This case follows a 65-residue, three-helix minibinder set against the Polymerase beta nucleotidyltransferase domain-containing protein of a Deltaproteobacteria bacterium. Every structure and binding effect described here is a computed prediction, and nothing was measured.

Target sequence: METILRKRRKILYHRHYQEALKRLAKAADFLYRKGAKEVYIFGSITDPDKFTEFSDIDLAISGIDDEKQFIIESELADILKDFEYDLLFLEEKNIRPEIIEKIKKEAILWKRS

Starting binder: NERDKATILYFYYLMHEITKNYSKEEAIKLQEIVFLNISAVVSEEVAEKLEKIYQRYAKRLAYRV

This is the structural model for those sequences.
């Protein structure tokens, strides 16, 4: 028999994950409108059983010119609101090999809408 | 407020340029210096926003070799 506290935690985790996906959809749409070629998600956001209130939304994108990147960072933060995020630009040199391997293993292409 | 928005955007620019143009070790030091100096002359609300930006760029530096 499931306790009331366990039921409440499940509801709150589900709501948190669903809000993250809603914000991510808006963020991906924005990135594609700004000229991103590919938008990938990776890390815990890909698994509802791993995404917690302490998790970041992990994004990796291609196709954004370097001189535009800081403006896009400022606008992306507003779209994601209270969700912490990481954004990797796939053209960047010197990314640690273990990060590259994690992206290769986990990344899911967010399709254009 | 437009002045605060311009300050925050300029801070994004500085964090980005430091990440791009300096080694990992140099970028860590410079981003901290820039954060401490700008956060000391803005409102507490703006300083809190700058801290979140600084922390994000610091984490991104940790992804570099």
């Amino acid at each position: 028999m499931e306790t009331i506290l366990r039921k409440r935690r499940k509801i709150l985790y589900h709501r948190h994950y669903q809000e993250a996906l809603k914000r991510l959809a808006k963020a991906a749409d924005f990135l594609y409108r700004k000229g991103a070629k590919e938008v990938y998600i990776f890390g815990s956001i890909t698994d509802p059983d791993k995404f917690t209130e302490f998790s970041d939304i992990d994004l990796a994108i291609s196709g954004i010119d370097d001189e535009k990147q800081f403006i896009i960072e400022s606008e992306l933060a507003d779209i994601l609101k209270d969700f912490e995020y990481d954004l990797l630009f796939l053209e960047e040199k010197n990314i640690r090999p273990e990060i590259i391997e994690k992206i290769k293993k986990e990344a899911i292409l967010w399709k254009r809408s | 407020n437009e002045r605060d928005k311009a300050t925050i955007l300029y801070f994004y620019y500085l964090m980005h340029e430091i990440t791009k143009n300096y080694s990992k070790e140099e970028a860590i030091k410079l981003q901290e210096i820039v954060f401490l100096n700008i956060s000391a002359v803005v409102s507490e609300e703006v300083a809190e926003k700058l801290e979140k930006i600084y922390q994000r760029y610091a984490k991104r530096l940790a992804y570099r070799v």

The starting design lays two of its helices and its C-terminal tail on the target. From helix 1, the binder's L9, Y12 and Y13 pack against the target's F70, with L9 also reaching I71 and Y12 reaching E73 and S74. Further along, H16 hydrogen-bonds to the target's D66 and K20 forms a salt bridge with it, while the binder's E17 sits near D66 with the same charge. From helix 3, R56 meets the target's Y85, K59 pairs with D56 and D86, R60 pairs with E73, and Y63 contacts D86, L88 and I99. The backbones of Y63 and V65 hydrogen-bond with those of the target's R96 and N94. Helix 2 contributes little beyond K24, which lies near R96, another like charge.

Each step tests its swaps on the baseline, the best design so far.

### Step 1: position 63

Y63→L, near the end of helix 3, is expected to leave binding as is. The tyrosine hydrogen-bonds to the target's D86 and packs on D86, L88 and I99. Leucine keeps only the I99 packing, though the backbone pairing with R96 survives and the neighboring R64 gains a salt bridge with the target's E92. These may offset the lost polar contact. The baseline stays as it was.

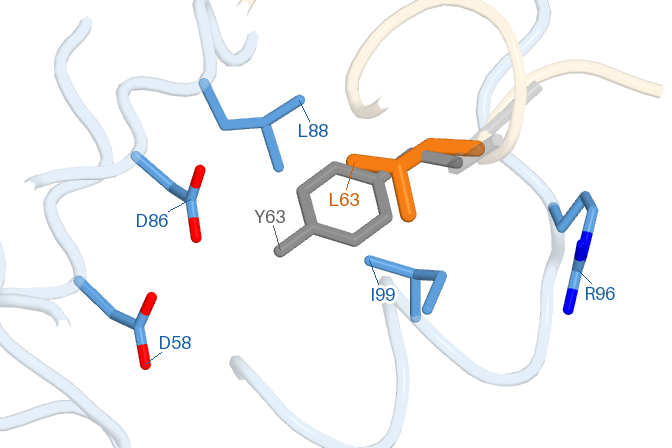
Y63→L beside the target's D58, D86, L88, R96 and I99, with the old side chain gray, the new one orange and the target blue. Throughout, dashed lines are the polar contacts of just the one model drawn; only those that persist from model to model count as bonds in the text.

### Step 2: positions 28, 31 and 54

If I28→L, Q31→A and Y54→R are engineered into this binder together, the target is predicted to find it a tighter partner. The first two sit in helix 2 and the third in helix 3, and none has a steady target contact before or after. The one recorded change is that E17 no longer sits close to the target's D66, which removes a like-charge clash but hardly accounts for the gain. Nor can the credit be divided among the three. All of them carry forward into the new baseline.

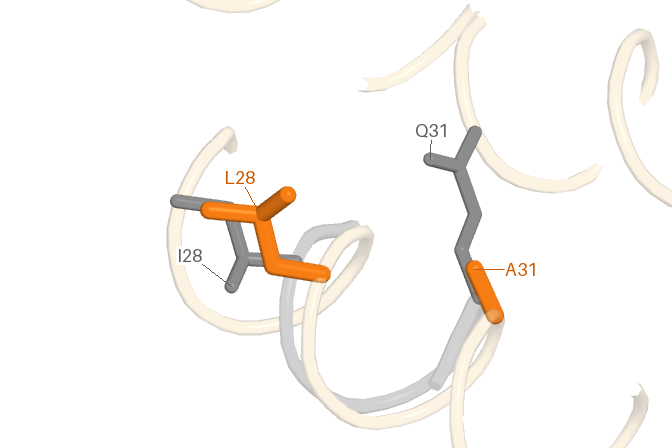
I28→L and Q31→A, with no target residue close enough to be drawn.

### Step 3: position 63

Tagged Y63→K, the binder is now predicted to bind the target about as before. Lysine replaces the tyrosine's hydrogen bond to the target's D86 with a salt bridge, and keeps both the I99 packing and the backbone pairing with R96. Elsewhere, the binder's K52 loses a salt bridge with E84. A positive charge plausibly suits acidic D86 about as well as the tyrosine's hydroxyl does. The swap is not kept.

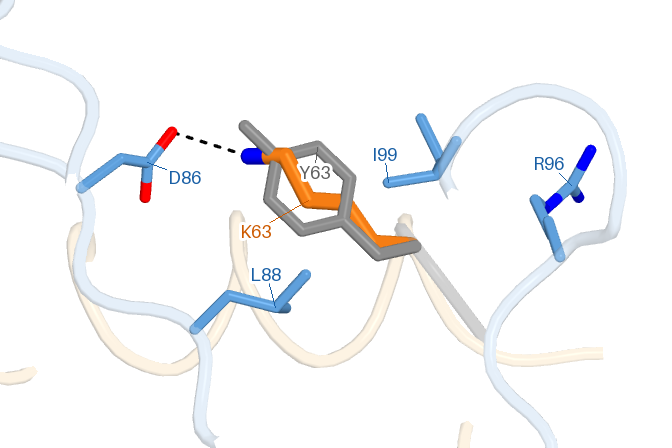
Y63→K beside the target's D86, L88, R96 and I99.

### Step 4: position 63

If Y63→L is made again, now on the baseline from step 2, binding is likely to be comparable. Leucine gives up the hydrogen bond to the target's D86 but holds on to I99 and the backbone pairing with R96. Leucine and lysine share those two contacts with tyrosine, which may be why the side chain here seems negotiable. The baseline is unchanged.

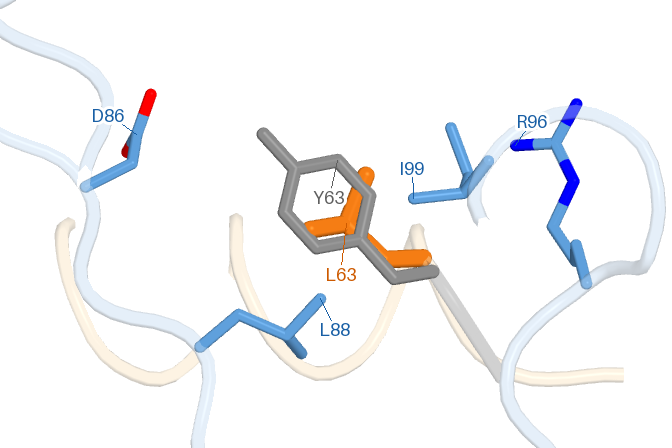
Y63→L on the newer baseline, beside the target's D86, L88, R96 and I99.

### Step 5: position 64

A change is made to the binder's C-terminal tail: R64→Y. The predicted outcome for binding is an improvement. The arginine makes only marginal contact with the target's E92, N94 and R96. Tyrosine packs on L88, E92, N94 and I95, and its backbone hydrogen-bonds to R96. The gain comes despite the loss of K52's salt bridge with E84 and the return of K24 close to like-charged R96. A broad aromatic ring probably suits the hydrophobic L88 and I95 better than a charged chain does. R64→Y joins the baseline.

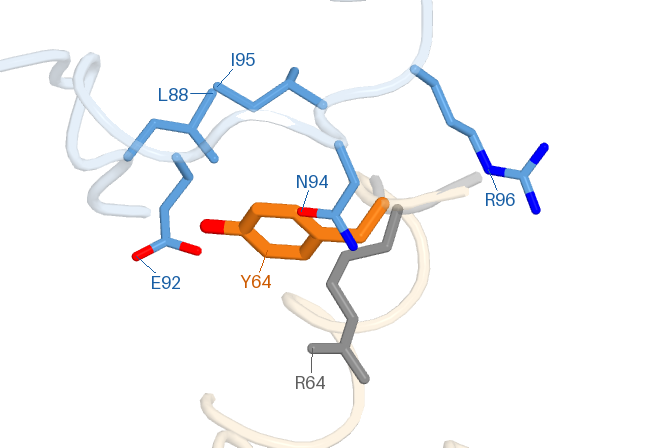
R64→Y beside the target's L88, E92, N94, I95 and R96.

### Step 6: positions 32, 63 and 64

The trio E32→K, Y63→L and Y64→R is expected to weaken binding. K32, in helix 2, touches nothing on the target, as E32 did before it. L63 loses D86 and L88, while R64 keeps only E92, now through a salt bridge as well as packing. K20 meanwhile gives up its own salt bridge with E92. Since Y64→R undoes the swap of step 5, the lost aromatic packing is a likely cause, though the share of the other two is unknown. None is kept.

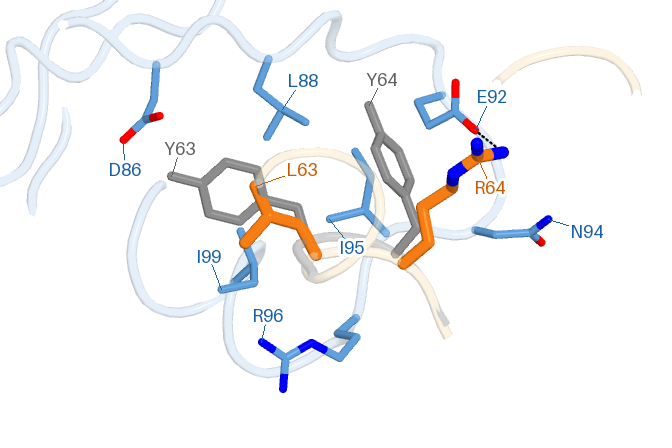
Y63→L and Y64→R beside the target's D86, L88, E92, N94, I95, R96 and I99.

### Step 7: position 20

If K20→P is engineered into helix 1, the target is predicted to find the binder a looser partner. The lysine forms salt bridges with the target's D66 and E92. Proline has no charge to offer either acid, and makes only a backbone hydrogen bond to N94. K59's salt bridge with D86 and Y64's backbone hydrogen bond to R96 disappear too. The missing positive charge probably matters, and proline also tends to disrupt helices. The lysine stays.

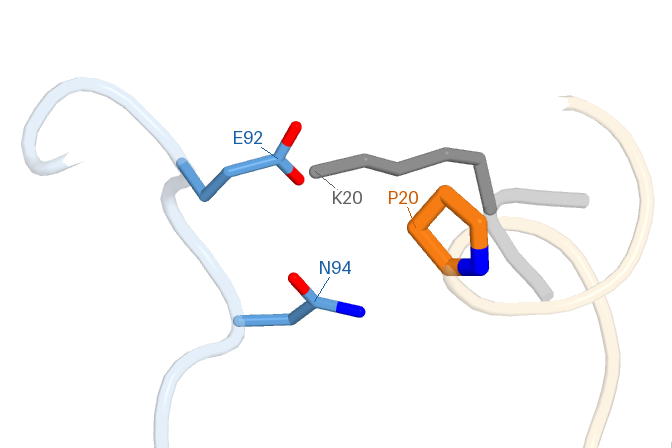
K20→P beside the target's E92 and N94, with the old binder laid onto the new pose.

### Step 8: position 1

Tagged N1→S, the binder is now predicted to bind the target about as before. Position 1 lies in the loop at the N-terminus, and neither asparagine nor serine makes a steady contact. One small polar residue replaces another away from the interface, so little change is unsurprising. The baseline keeps N1.

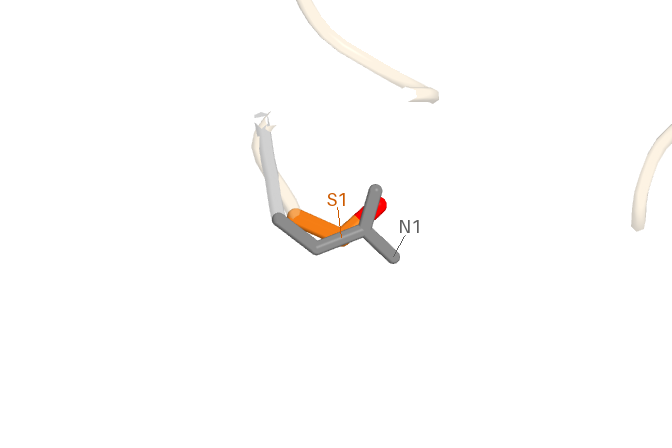
N1→S, with no target residue close enough to be drawn.

### Step 9: position 59

If K59→L is made in helix 3, binding is likely to be comparable. The lysine forms salt bridges with the target's D56 and D86, and leucine reaches neither. Losing two charge pairs would usually look costly, but the prediction shows no clear penalty. Perhaps these pairs add little here, as surface salt bridges often do. The lysine remains in the baseline.

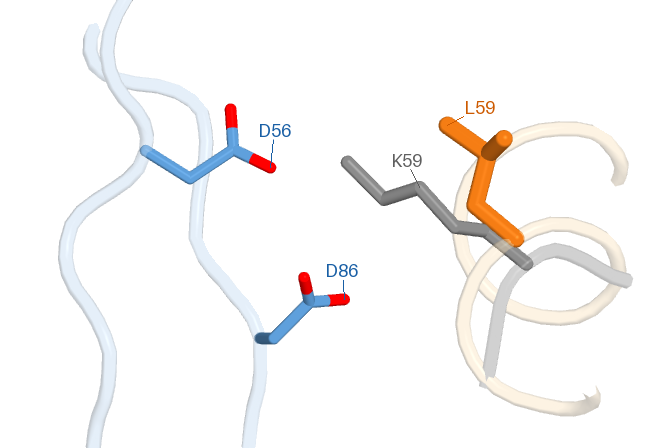
K59→L beside the target's D56 and D86.

### Step 10: positions 41, 63 and 64

A change is made to the binder: V41→K, Y63→L and Y64→R. The predicted outcome for binding is a decline. Position 41, in helix 2, is clear of the target with either residue. L63 gives up D86 and L88, and R64 trades its packing on L88, E92, N94 and I95 for a salt bridge with E92. R56 gains a hydrogen bond to Y85, but K20 loses E92. Again the loss of the aromatic ring at 64 is the likeliest factor, with the other shares unresolved. The baseline holds.

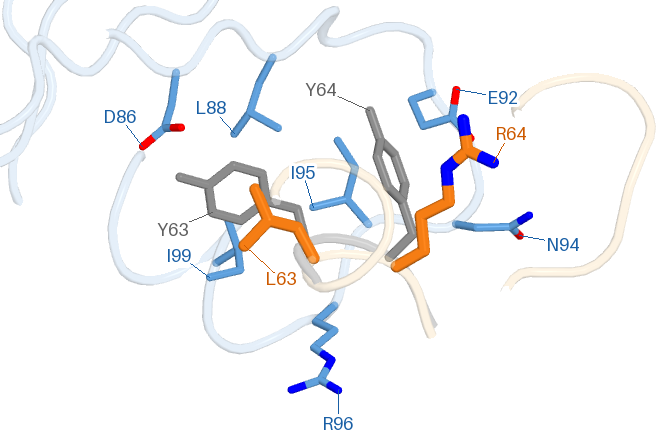
Y63→L and Y64→R beside the target's D86, L88, E92, N94, I95, R96 and I99.

### Step 11: position 55

Q55→K, in helix 3, is expected to leave binding about as is. Neither glutamine nor lysine has a steady contact with the target, so the added positive charge finds no partner. The swap is not carried forward.

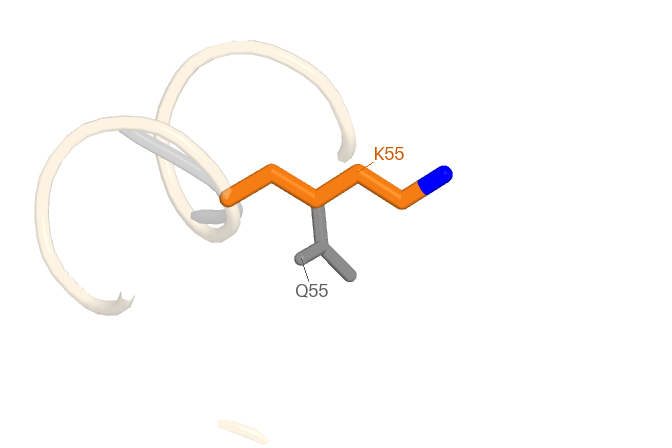
Q55→K, with no target residue close enough to be drawn.

### Step 12: positions 32, 63 and 64

If E32→K, Y63→K and Y64→R are engineered in together, the target is predicted to find the binder a looser partner. K32 remains out of contact. K63 forms a salt bridge with the target's D86 and still packs on I99, but R64 packs only on N94. K59 also loses its salt bridge with D86. The new pairing at 63 evidently does not make up for the whole set of changes, among which the lost tyrosine at 64 is a probable contributor. None is kept.

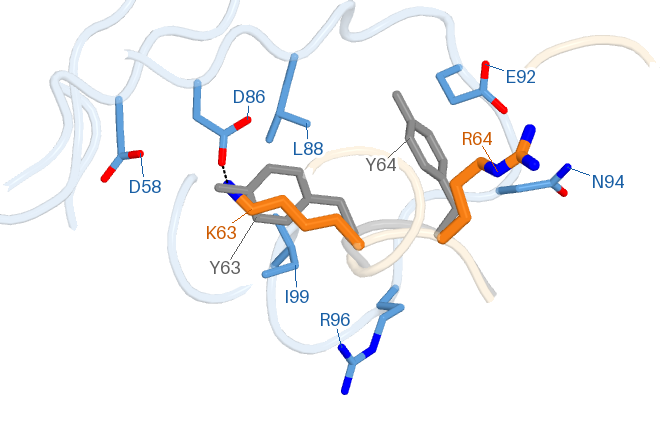
Y63→K and Y64→R beside the target's D58, D86, L88, E92, N94, R96 and I99.

### Step 13: positions 9, 12 and 56

Tagged L9→T, Y12→E and R56→K, the binder is now predicted to bind the target far less readily. T9 has only a faint contact with F70, where L9 packed. E12 still packs on F70 but brings a negative charge close to the target's E73. K56 gains a salt bridge with E73 and a hydrogen bond to Y85, while H16 loses its hydrogen bond to D66. Like charges at 12 and 73 probably hurt, but the swaps cannot be separated here. All three are dropped.

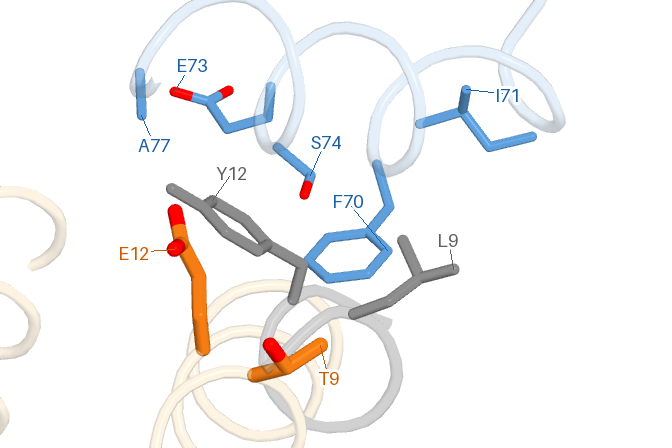
L9→T and Y12→E beside the target's F70, I71, E73, S74 and A77.

### Step 14: position 12

If Y12→L is made alone, binding is likely to be much poorer. Leucine still packs on the target's E73 and S74 but loses F70. R56 gains a salt bridge with E73 and a hydrogen bond to Y85, without rescuing the design, and Y64's backbone hydrogen bond to R96 is lost. The likely reason is the missing aromatic ring beside the aromatic F70. Y12 stays.

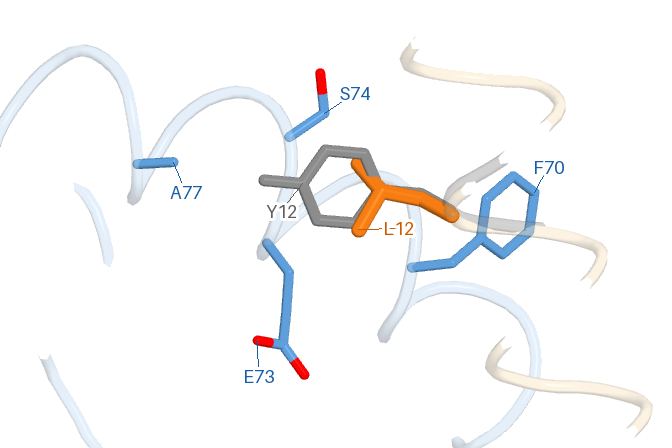
Y12→L beside the target's F70, E73, S74 and A77.

### Step 15: positions 1, 63 and 64

A change is made to the binder: N1→S, Y63→K and Y64→R. The predicted outcome for binding is a decline. S1 has no contact, and N1→S alone made no clear difference in step 8. K63 pairs with the target's D86 and R64 with E92, yet K59 loses D86 and K20 loses E92. The new positive charges may simply be competing with lysines already serving the same acids, as the tyrosine's packing at 64 vanishes. The baseline is retained.

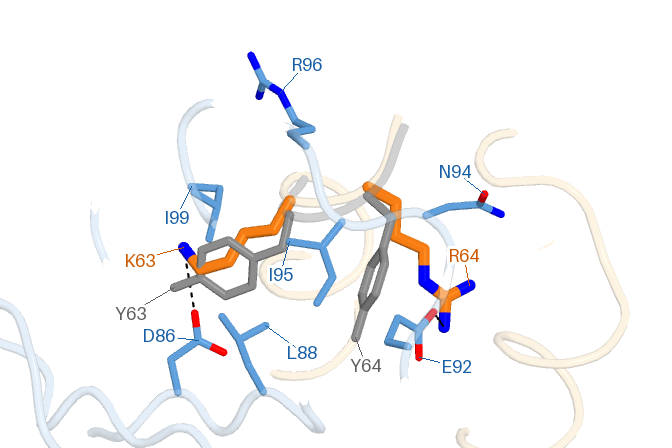
Y63→K and Y64→R beside the target's D86, L88, E92, N94, I95, R96 and I99.

### Step 16: position 60

R60→F, in helix 3, is expected to weaken binding. The arginine forms a salt bridge with the target's E73, and its side chain hydrogen-bonds to the backbone of L87. Phenylalanine merely packs on E73. An uncharged, nonpolar ring can replace neither polar contact, which probably explains the loss. R60 stays.

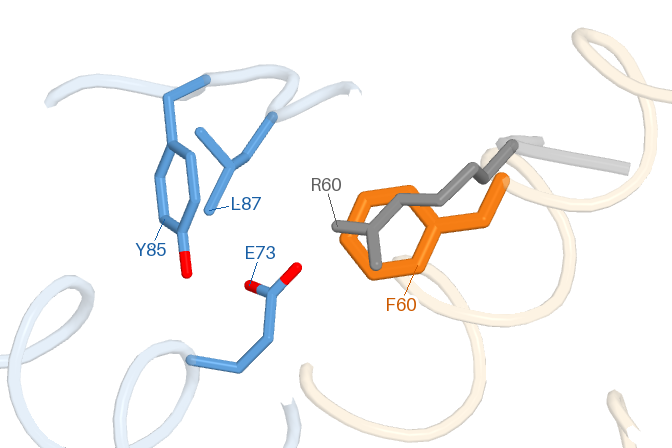
R60→F beside the target's E73, Y85 and L87.

### Step 17: positions 56, 60 and 63

If R56→E, R60→Q and Y63→F are engineered in together, the target is predicted to find the binder a much looser partner. In the baseline, R56 packs on Y85, R60 holds E73 and the backbone of L87, and Y63 reaches D86, L88 and I99. The model no longer places the variant reliably on the target, so its new contacts cannot be read. Removing two positive charges from an acidic patch is a plausible cause, but no single swap can be blamed. None is kept.

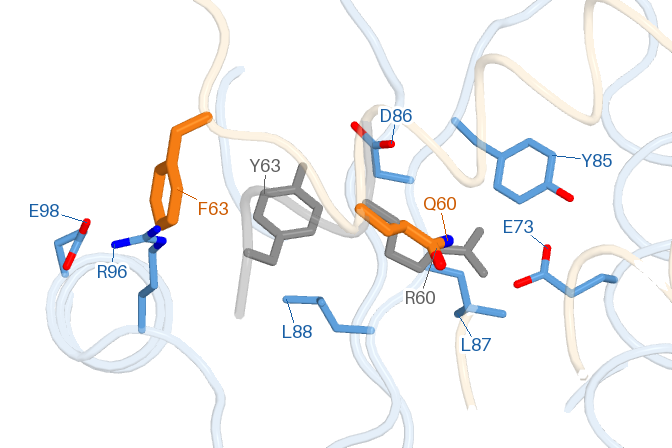
R60→Q and Y63→F, laid onto the earlier design's pose, beside the target's E73, Y85, D86, L87, L88, R96 and E98.

### Step 18: positions 16, 56 and 59

Tagged H16→S, R56→H and K59→F, the binder is now predicted to bind the target about as before. S16 loses the hydrogen bond to D66 and nearly all contact with F70, and F59 touches nothing steadily. H56, however, still packs on Y85 and adds hydrogen bonds to E73 and the backbone of Y85. K20 exchanges its salt bridges for hydrogen bonds to Q69 and the backbone of D66, and Y63 gains one to D58. These new polar contacts may balance the old. The baseline stands.

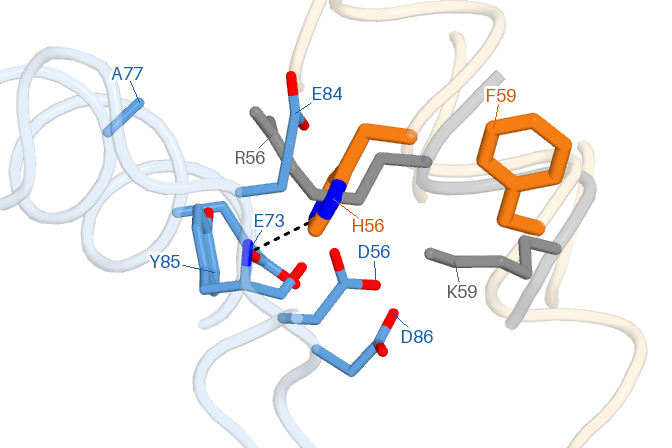
R56→H and K59→F beside the target's D56, E73, A77, E84, Y85 and D86.

### What this target wants from a binder

The best design is the baseline set in step 5, which carries I28→L, Q31→A, Y54→R and R64→Y. It is predicted to bind far better than the starting design.

Final binder: NERDKATILYFYYLMHEITKNYSKEEALKLAEIVFLNISAVVSEEVAEKLEKIRQRYAKRLAYYV

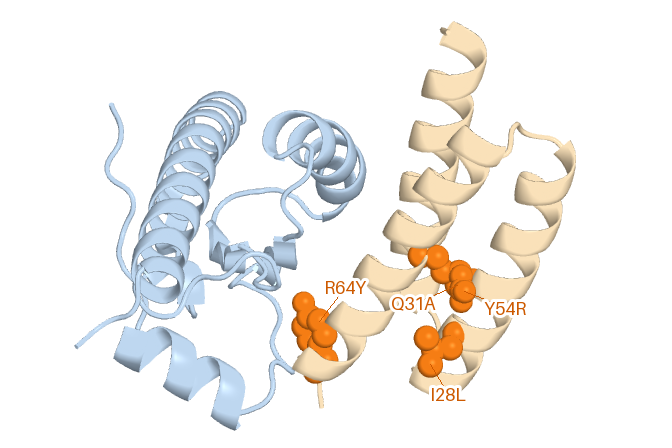
The whole final complex, with the target pale blue, the binder pale orange and the side chains that differ from the start as orange spheres.

The predictions favor an aromatic residue at binder position 12, against the target's F70. Leucine there is costly by itself, and glutamate was part of another large loss. They also favor tyrosine at 64, spread over L88, E92, N94 and I95; every set that restored arginine fared worse. Position 60 wants arginine, for E73 and the backbone of L87, and position 20 wants a positive charge near D66 and E92, with proline best avoided.

Other contacts look more forgiving. Position 63 accepts tyrosine, leucine or lysine when changed alone, though this was tested only before tyrosine arrived at 64. Position 59 tolerates the loss of its salt bridges. Position 56 accepted histidine within one neutral set, while lysine and glutamate there appeared only in sets that failed badly, so their own effects remain unknown. The same doubt covers threonine at 9.

Away from the interface, single swaps at 1 and 55 changed little, yet the trio at 28, 31 and 54 helped without any contact to explain it. A visible contact is therefore a useful guide to what matters here, but not a complete one.